# Mutating a minibinder against a Pannonibacter HEAT repeat protein

The target was a HEAT repeat domain-containing protein from Pannonibacter.

Target sequence: MNEIELLNSFDSRDILRALFHIGSIKKEIKQETIQKLQGLVEHEDAEVREQVVSTVGVRLRLKEFFPDLWRRLNGEEQDVSTLIALVDAVTALVYHGCGDKKELANLLLQYIQNPLCDDELRGSAYLALLRLFDKISVIDYAKSPRKFSEINISKNLLCEISDSI

Starting binder: QSETRRYLSHIIKRSKNPVIAPLLKRIMKYSPDDGEVEKYLASFVDDDDEDIAIYLEFLERRLRR

Computed backbone of the complex, before any changes:
Amino acid sequence: MNEIELLNSFDSRDILRALFHIGSIKKEIKQETIQKLQGLVEHEDAEVREQVVSTVGVRLRLKEFFPDLWRRLNGEEQDVSTLIALVDAVTALVYHGCGDKKELANLLLQYIQNPLCDDELRGSAYLALLRLFDKISVIDYAKSPRKFSEINISKNLLCEISDSI
Amino acid sequence: QSETRRYLSHIIKRSKNPVIAPLLKRIMKYSPDDGEVEKYLASFVDDDDEDIAIYLEFLERRLRR
């Protein structure tokens, strides 16, 4: 079954398999495939949304996806795991020149400052904010625990970033 | 245990990025024995993308679930 046929499958496992393959290929993505991937950002299965967001935003870093990913992060997405993937994806895109850095920073601060926010979403927002302002390397971002309760939070860095925006 | 896993262990050992190698090792450890994720892991070994570590951490995190 070709890549487009897998992306059109009613079985989410076929879609996920295609997304793994697409993420493994660094070169040229056909426009037909791009259009299909755009539809998957709104797929009914949260696992599909989570995987496509990471694939198009972090792995492939496709700037044309920024408006859809921002809209999903900024209100439309409800699944916590997909929101975590959206934080990573939108942060990668903004770090590389998309959108408004201050707008993303304020959104991340809202998660960080909300003690009722999911522990991993809150921690992911903290790491993303630090990465966005070059306070940690991408390596430290990837190596850090995601649970806010397990991170050694630097209030000094948060104040520094908050004062700068 | 498969021939694919032995090949990947070799490829991972020659990786230039010390963060990538442990991530690929953990991804391989948590992968089901169906070989799908393993089929593509070799493509990441020498990847020079700045954000590859974040993507690989995502894959590892998903497989742990």

All structures and effects on binding here are computed estimates, presumably reasonable but never measured.

## Step 1: R61Q+R65W

Binder Arg61 formed a salt bridge with target Asp88, close to the like charge of target Arg146. Binder Arg65 paired with target Glu50 and hydrogen-bonded to target Ser81. Relative to the starting design, the first parent, R61Q+R65W made a far poorer predicted binder.

The variant could not be placed reliably on the target. Removing positive charges that faced acidic residues was a plausible cause.

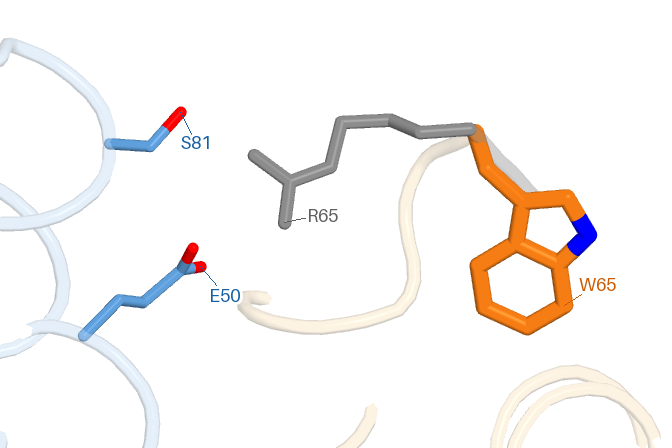
R65W beside target Glu50 and Ser81, with the old side chain gray, the new one orange and target residues blue. Throughout, dashed lines are the polar contacts of just the one model drawn; the discussion ignores those that don't recur across predictions.

## Step 2: E57H+F58R

Binder Glu57 touched target Ala142 and paired with target Arg146, but lay near the negative target Asp88. Binder Phe58 rested against the target's Glu50, Gln51 and Ser54. Predicted binding improved after E57H+F58R, and this design became the parent.

His57 leaned on target Arg146. Arg58, although near that same positive residue, formed a salt bridge with target Glu50 and reached target Ile84 and Ala85. Binder Arg61 also paired with target Glu120. Together, the mutations probably suited this largely acidic patch better.

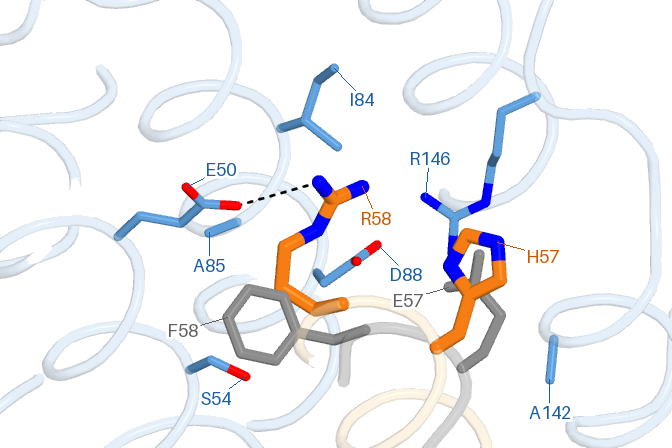
E57H and F58R among target Glu50, Ile84, Ala85, Asp88 and Arg146.

## Step 3: L41A+D47Y+E50W

Binder Leu41 grazed target Phe20, while binder loop residues Asp47 and Glu50 paired with target Arg59 and Arg131, respectively. Against the target, L41A+D47Y+E50W made for a much worse binder in the prediction.

No trustworthy complex emerged. Bulky neutral rings may have been poor replacements for acids facing arginines, though shortening Leu41 could also have contributed.

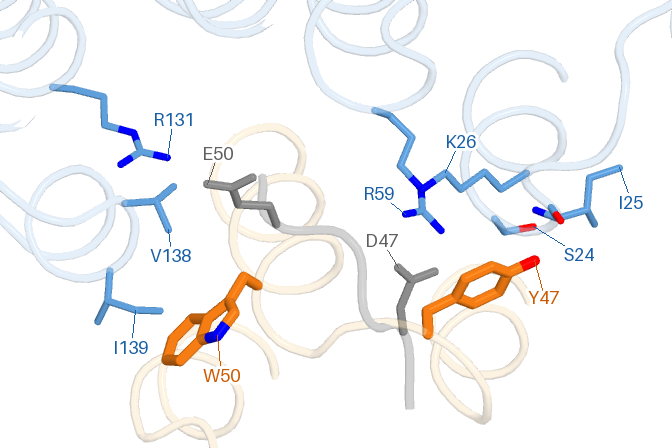
D47Y and E50W, laid onto the parent's pose, near target Lys26, Arg59 and Arg131.

## Step 4: V37I+R65P

Binder Val37 sat against target Phe20, and the binder's terminal Arg65 engaged target Glu50 and Ser81. Compared with the parent, the binder carrying V37I+R65P showed a large loss of predicted affinity.

Ile37 still met target Phe20, but Pro65 made no lasting contact, and binder Asp49 lost its salt bridge to target Arg59. Proline has neither arginine's reach nor its charge, making R65P the likelier cause.

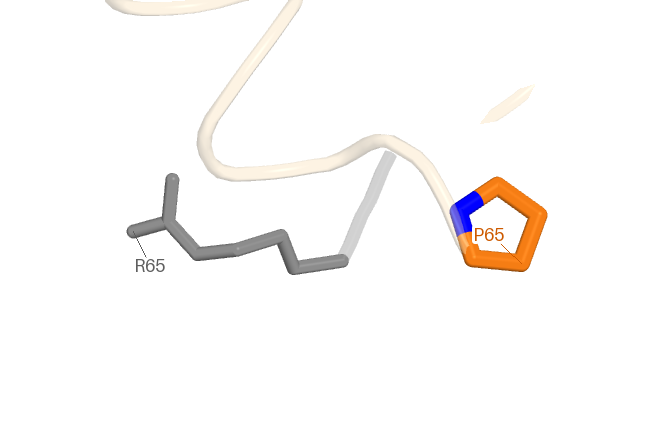
R65P, with the parent laid onto the new pose and no target residue near enough to draw.

## Step 5: D49H+Y55R

Binder Asp49 paired with target Arg59 and Arg61, and binder Tyr55 lay across target Ser54, Val58 and Arg59. Our model estimated that D49H+Y55R sharply diminished binding.

The variant's placement was uncertain. Removing an acid and adding a base beside target Arg59 may have turned attraction into repulsion.

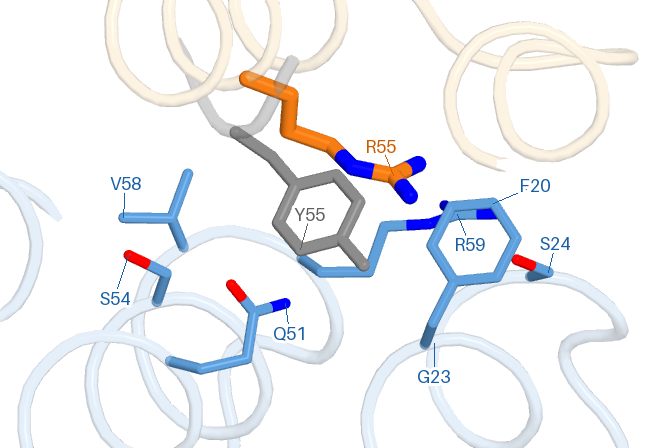
Y55R near target Ser54, Val58 and Arg59.

## Step 6: V37I+Y40E+L59V

The binder's Val37, Tyr40 and Leu59 all touched target Phe20, with Tyr40 also covering target His21 and Ser24. Relative to the parent, V37I+Y40E+L59V made a better predicted binder, and these mutations were carried forward.

Ile37 and Val59 stayed against target Phe20. Glu40 kept the tyrosine's neighbors, hydrogen-bonded to target His21 and added a salt bridge to target Arg17. Elsewhere, binder Leu41 settled onto target Phe20, and binder Arg58 paired with target Asp88. The new charge pairs may have helped, but their effect could not be separated from the repacking.

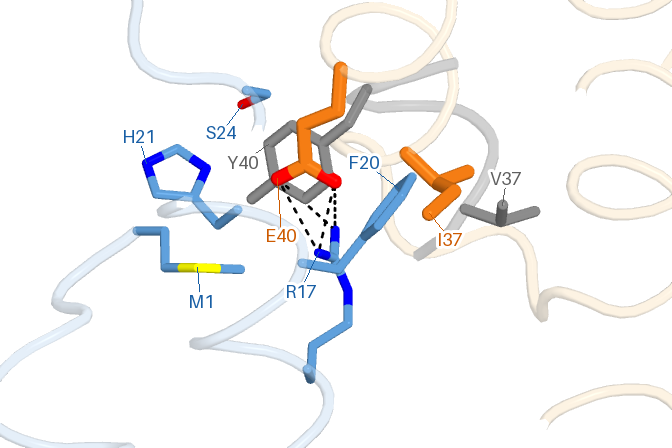
V37I and Y40E beside target Arg17, Phe20, His21 and Ser24.

## Step 7: E40F+I54V

Binder Glu40 had polar links to target Arg17 and His21, while binder Ile54 nestled among target Val58, Asp88, Tyr141 and Ala142. After E40F+I54V, computed binding was reduced.

Val54 kept the same neighbors. Phe40 covered target Phe20, His21 and Ser24 but made neither polar link, and binder Glu50 parted from target Arg131. Packing alone at position 40 apparently could not replace the carboxylate.

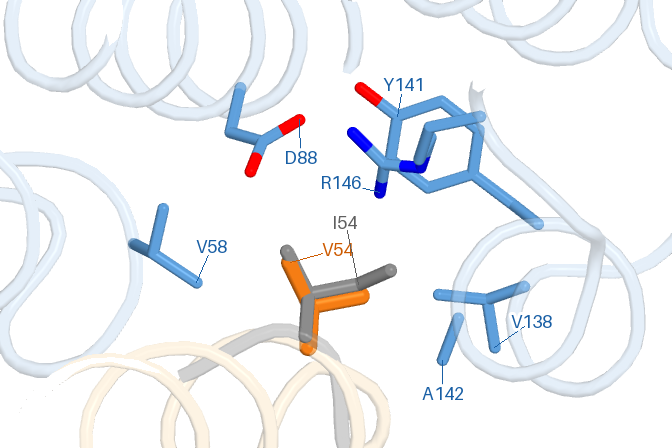
I54V among target Val58, Asp88, Tyr141 and Ala142.

## Step 8: D34W+S43Y+D47W

Binder Asp34 paired with target Arg17, and binder Asp47 with target Lys26 and Arg59. A backbone hydrogen bond joined binder Ser43 to that lysine. D34W+S43Y+D47W was predicted to make for a far worse binder.

The model found no convincing bound arrangement. Large aromatics probably cost charge pairing along this basic surface and may also have crowded it.

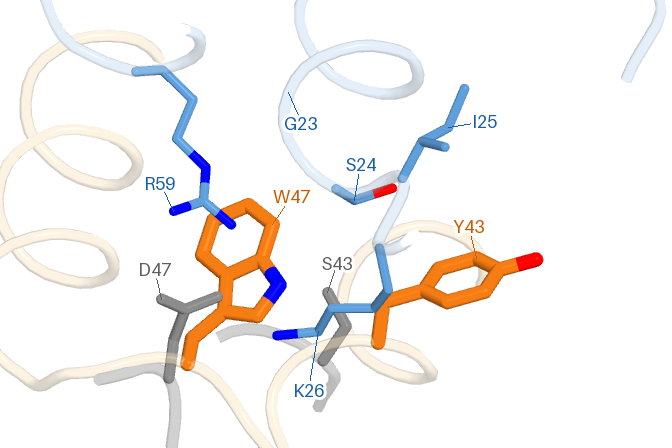
S43Y and D47W, laid onto the parent's pose, near target Ser24, Lys26 and Arg59.

## Step 9: E40F+I52V+I54V

This step repeated the mutations at binder Glu40, partner of target Arg17, and binder Ile54, neighbor of target Val58. It also shortened binder Ile52, which brushed target Arg59. In comparison to the parent, the variant lost modelled affinity.

Both valines preserved the isoleucines' contacts, while Phe40 again lacked the salt bridge and hydrogen bond. This pointed toward position 40 without isolating it.

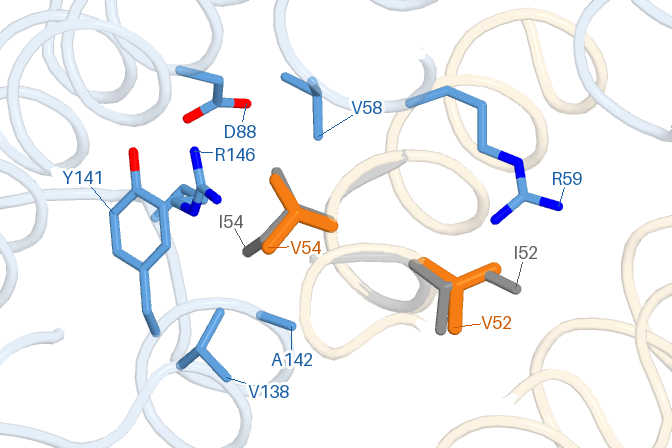
I52V and I54V near target Val58, Arg59 and Tyr141.

## Step 10: E50P+D51E

Binder Glu50 paired with target Arg131, binder Asp51 paired with target Arg61, and both hydrogen-bonded to target His96. Our model estimated that E50P+D51E left binding about the same, so the parent was kept.

Glu51 preserved the aspartate's links, and both new residues touched target Val138. The acid at binder position 50 seemed dispensable here, perhaps because new packing offset its loss.

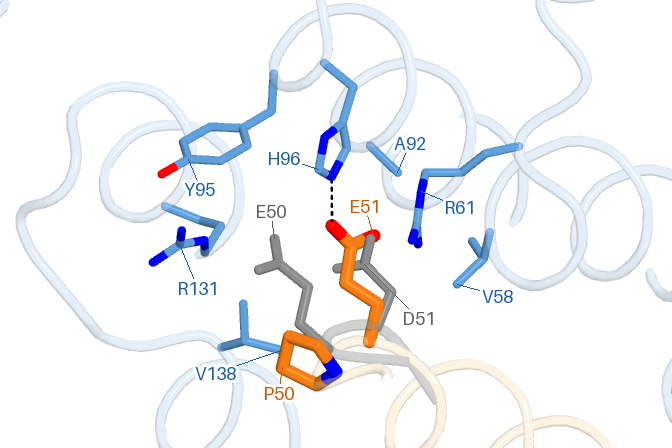
E50P and D51E near target Arg61, His96, Arg131 and Val138.

## Step 11: I54V+Y55R+R62Q

Binder Ile54 occupied the patch around target Val58, binder Tyr55 touched target Ser54, Thr55 and Arg59, and binder Arg62 met target Leu16 and Gln51. Relative to the parent, I54V+Y55R+R62Q gave a much poorer computed binder.

No dependable contacts could be read. Y55R was shared with step 5, suggesting that a positive charge in place of the ring beside target Arg59 was costly, although R62Q may have added to the damage.

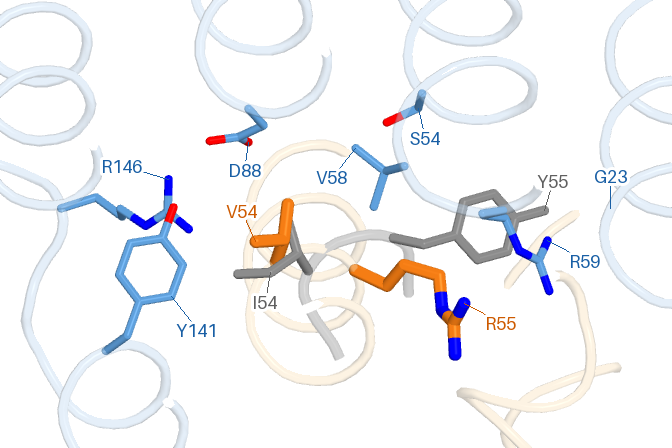
I54V and Y55R near target Ser54, Val58, Arg59 and Tyr141.

## Step 12: L56M+R65F

Binder Leu56 only skimmed target Phe20, whereas binder Arg65 held target Glu50 and Ser81. Predicted binding fell steeply after L56M+R65F.

The position of the binder became uncertain. Like tryptophan and proline before it, phenylalanine could not supply the terminal salt bridge, a likely common thread even though each came with another mutation.

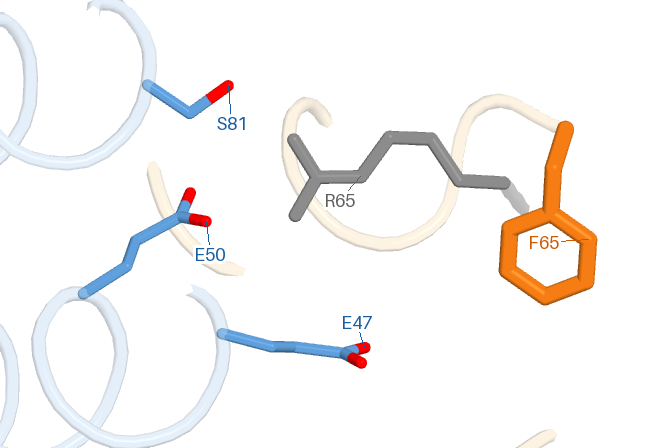
R65F beside target Glu47, Glu50 and Ser81.

## Step 13: I27L+E36A+R61W

Binder Ile27 lightly touched target Phe20, binder Glu36 hydrogen-bonded to the backbone of target Met1, and binder Arg61 paired with target Glu120. Against the target, I27L+E36A+R61W made for a far worse modelled binder.

Leu27 had no stable contact, Ala36 grazed target Arg17, and Trp61 merely brushed target Glu50 and Ser81. The binder's Ser43 and Asp47 also lost their links to target Lys26. As in step 1, removing binder Arg61 from an acidic region plausibly contributed.

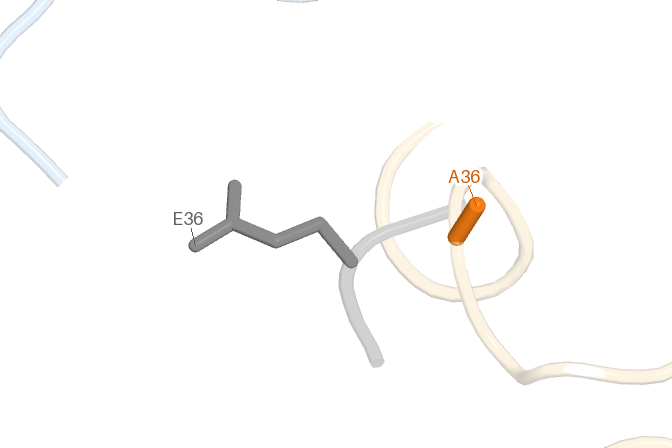
E36A, with the parent laid onto the new pose and no target residue within drawing distance.

## Step 14: E36D+I54V

Binder Glu36 contacted target Met1, and binder Ile54 lay among target Val58, Asp88, Tyr141 and Ala142. Compared with the parent, the binder carrying E36D+I54V showed essentially no change in predicted affinity and was not adopted.

Asp36 scarcely reached target Met1 and Arg17, while Val54 retained its neighbors. The bond to target Met1 therefore seemed minor, and the tolerance of valine strengthened the case against E40F in steps 7 and 9.

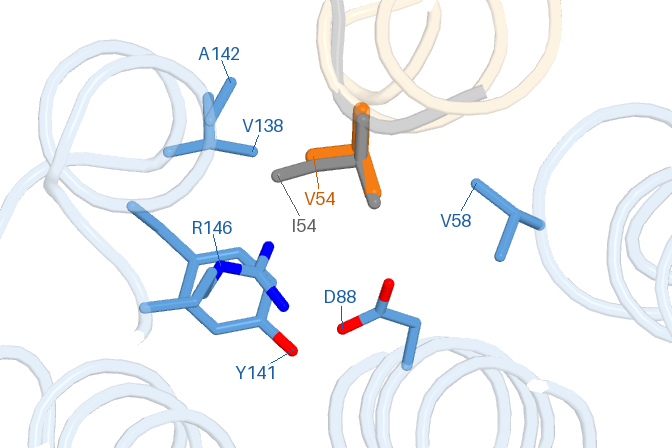
I54V surrounded by target Val58, Asp88, Tyr141 and Ala142.

## Step 15: K13G+V19D+I54V

Binder Lys13 had no persistent target contact, binder Val19 touched target Ile139 and Lys143, and binder Ile54 sat by target Val58 and Tyr141. Our model estimated that K13G+V19D+I54V did not appreciably change binding, and the parent stayed.

Val54 again kept its contacts. Asp19 remained against target Ile139 and formed a salt bridge with target Lys143. That pair brought no evident net gain, possibly because charged groups must give up favorable contacts with water to meet.

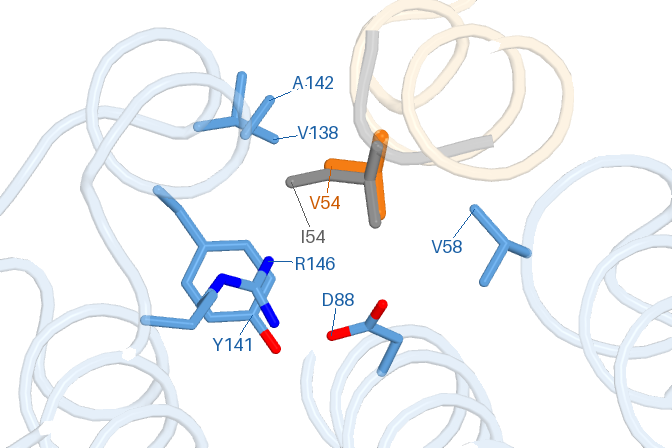
I54V near target Val58, Val138, Tyr141 and Ala142.

## Step 16: E36G+D51N

Binder Glu36 touched target Met1, and binder Asp51 linked target Arg61 and His96. After E36G+D51N, expected binding was greatly reduced.

Gly36 made no consistent contact. Asn51 touched target Arg59 and had a hydrogen bond to target Arg61 in place of the salt bridge. The binder shifted, and its Asp34 and Glu40 lost their pairing with target Arg17. Neutralizing position 51 may have released an anchor, though glycine's flexibility could also have mattered.

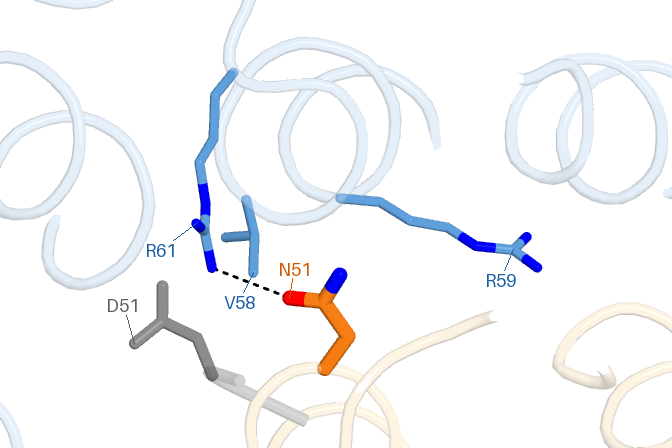
D51N near target Val58, Arg59 and Arg61, with the parent laid onto the new pose.

## Step 17: E50P+D51E+L63F

The binder's Glu50 and Asp51 paired with target Arg131 and Arg61, respectively, and shared target His96. Binder Leu63 had no regular target partner. E50P+D51E+L63F made for a roughly equivalent predicted binder and was not carried forward.

Glu51 again preserved the acid's links, and Pro50 grazed target Val138. Phe63 reached target Phe20 as binder Ile37 lost it, so one hydrophobic contact may simply have replaced another.

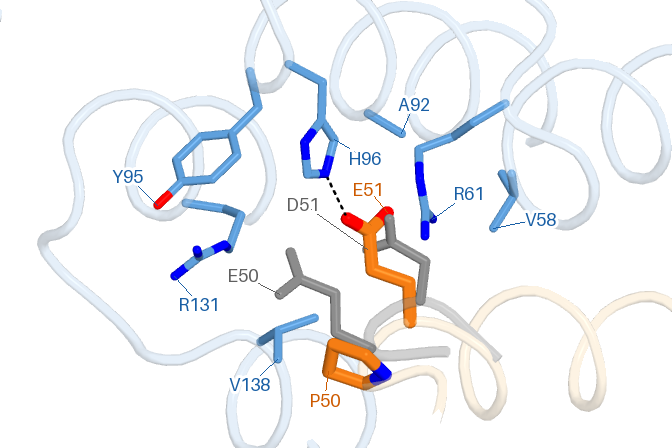
E50P and D51E beside target Arg61, His96, Arg131 and Val138.

## The final design

The best design came from step 6. It carried V37I+Y40E+E57H+F58R+L59V and was predicted to bind better than the start, with a confidently modelled interface.

Final binder: QSETRRYLSHIIKRSKNPVIAPLLKRIMKYSPDDGEIEKELASFVDDDDEDIAIYLHRVERRLRR

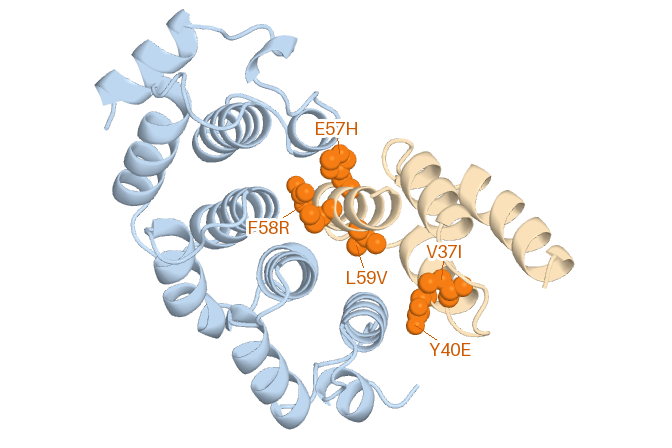
The final complex, with the target pale blue, the binder pale orange and side chains that differ from the start as orange spheres.

## What this target wants from a binder

The predictions favored matching charge patch by patch, although mutations always came in groups, so individual roles remain inferences. On the basic side, they favored acids at binder positions 34 and 40 for target Arg17, and at 47, 49 and 51 for target Lys26, Arg59 and Arg61. Either aspartate or glutamate served at 51. On the acidic side, they favored arginines at binder positions 58, 61 and 65, facing target Glu50, Asp88 and Glu120, with histidine replacing the binder's acid at 57.

The favored packing placed the binder's hydrophobic Ile37, Leu41, Phe44 and Val59 around target Phe20, isoleucine or valine at binder position 54 against target Val58 and Tyr141, and binder Tyr55 against target Arg59.

The changes to avoid, judging by the poorer predictions, were aromatics at binder positions 40 and 47, arginine at 55, a neutral residue at 51, and loss of the arginines at 61 and 65.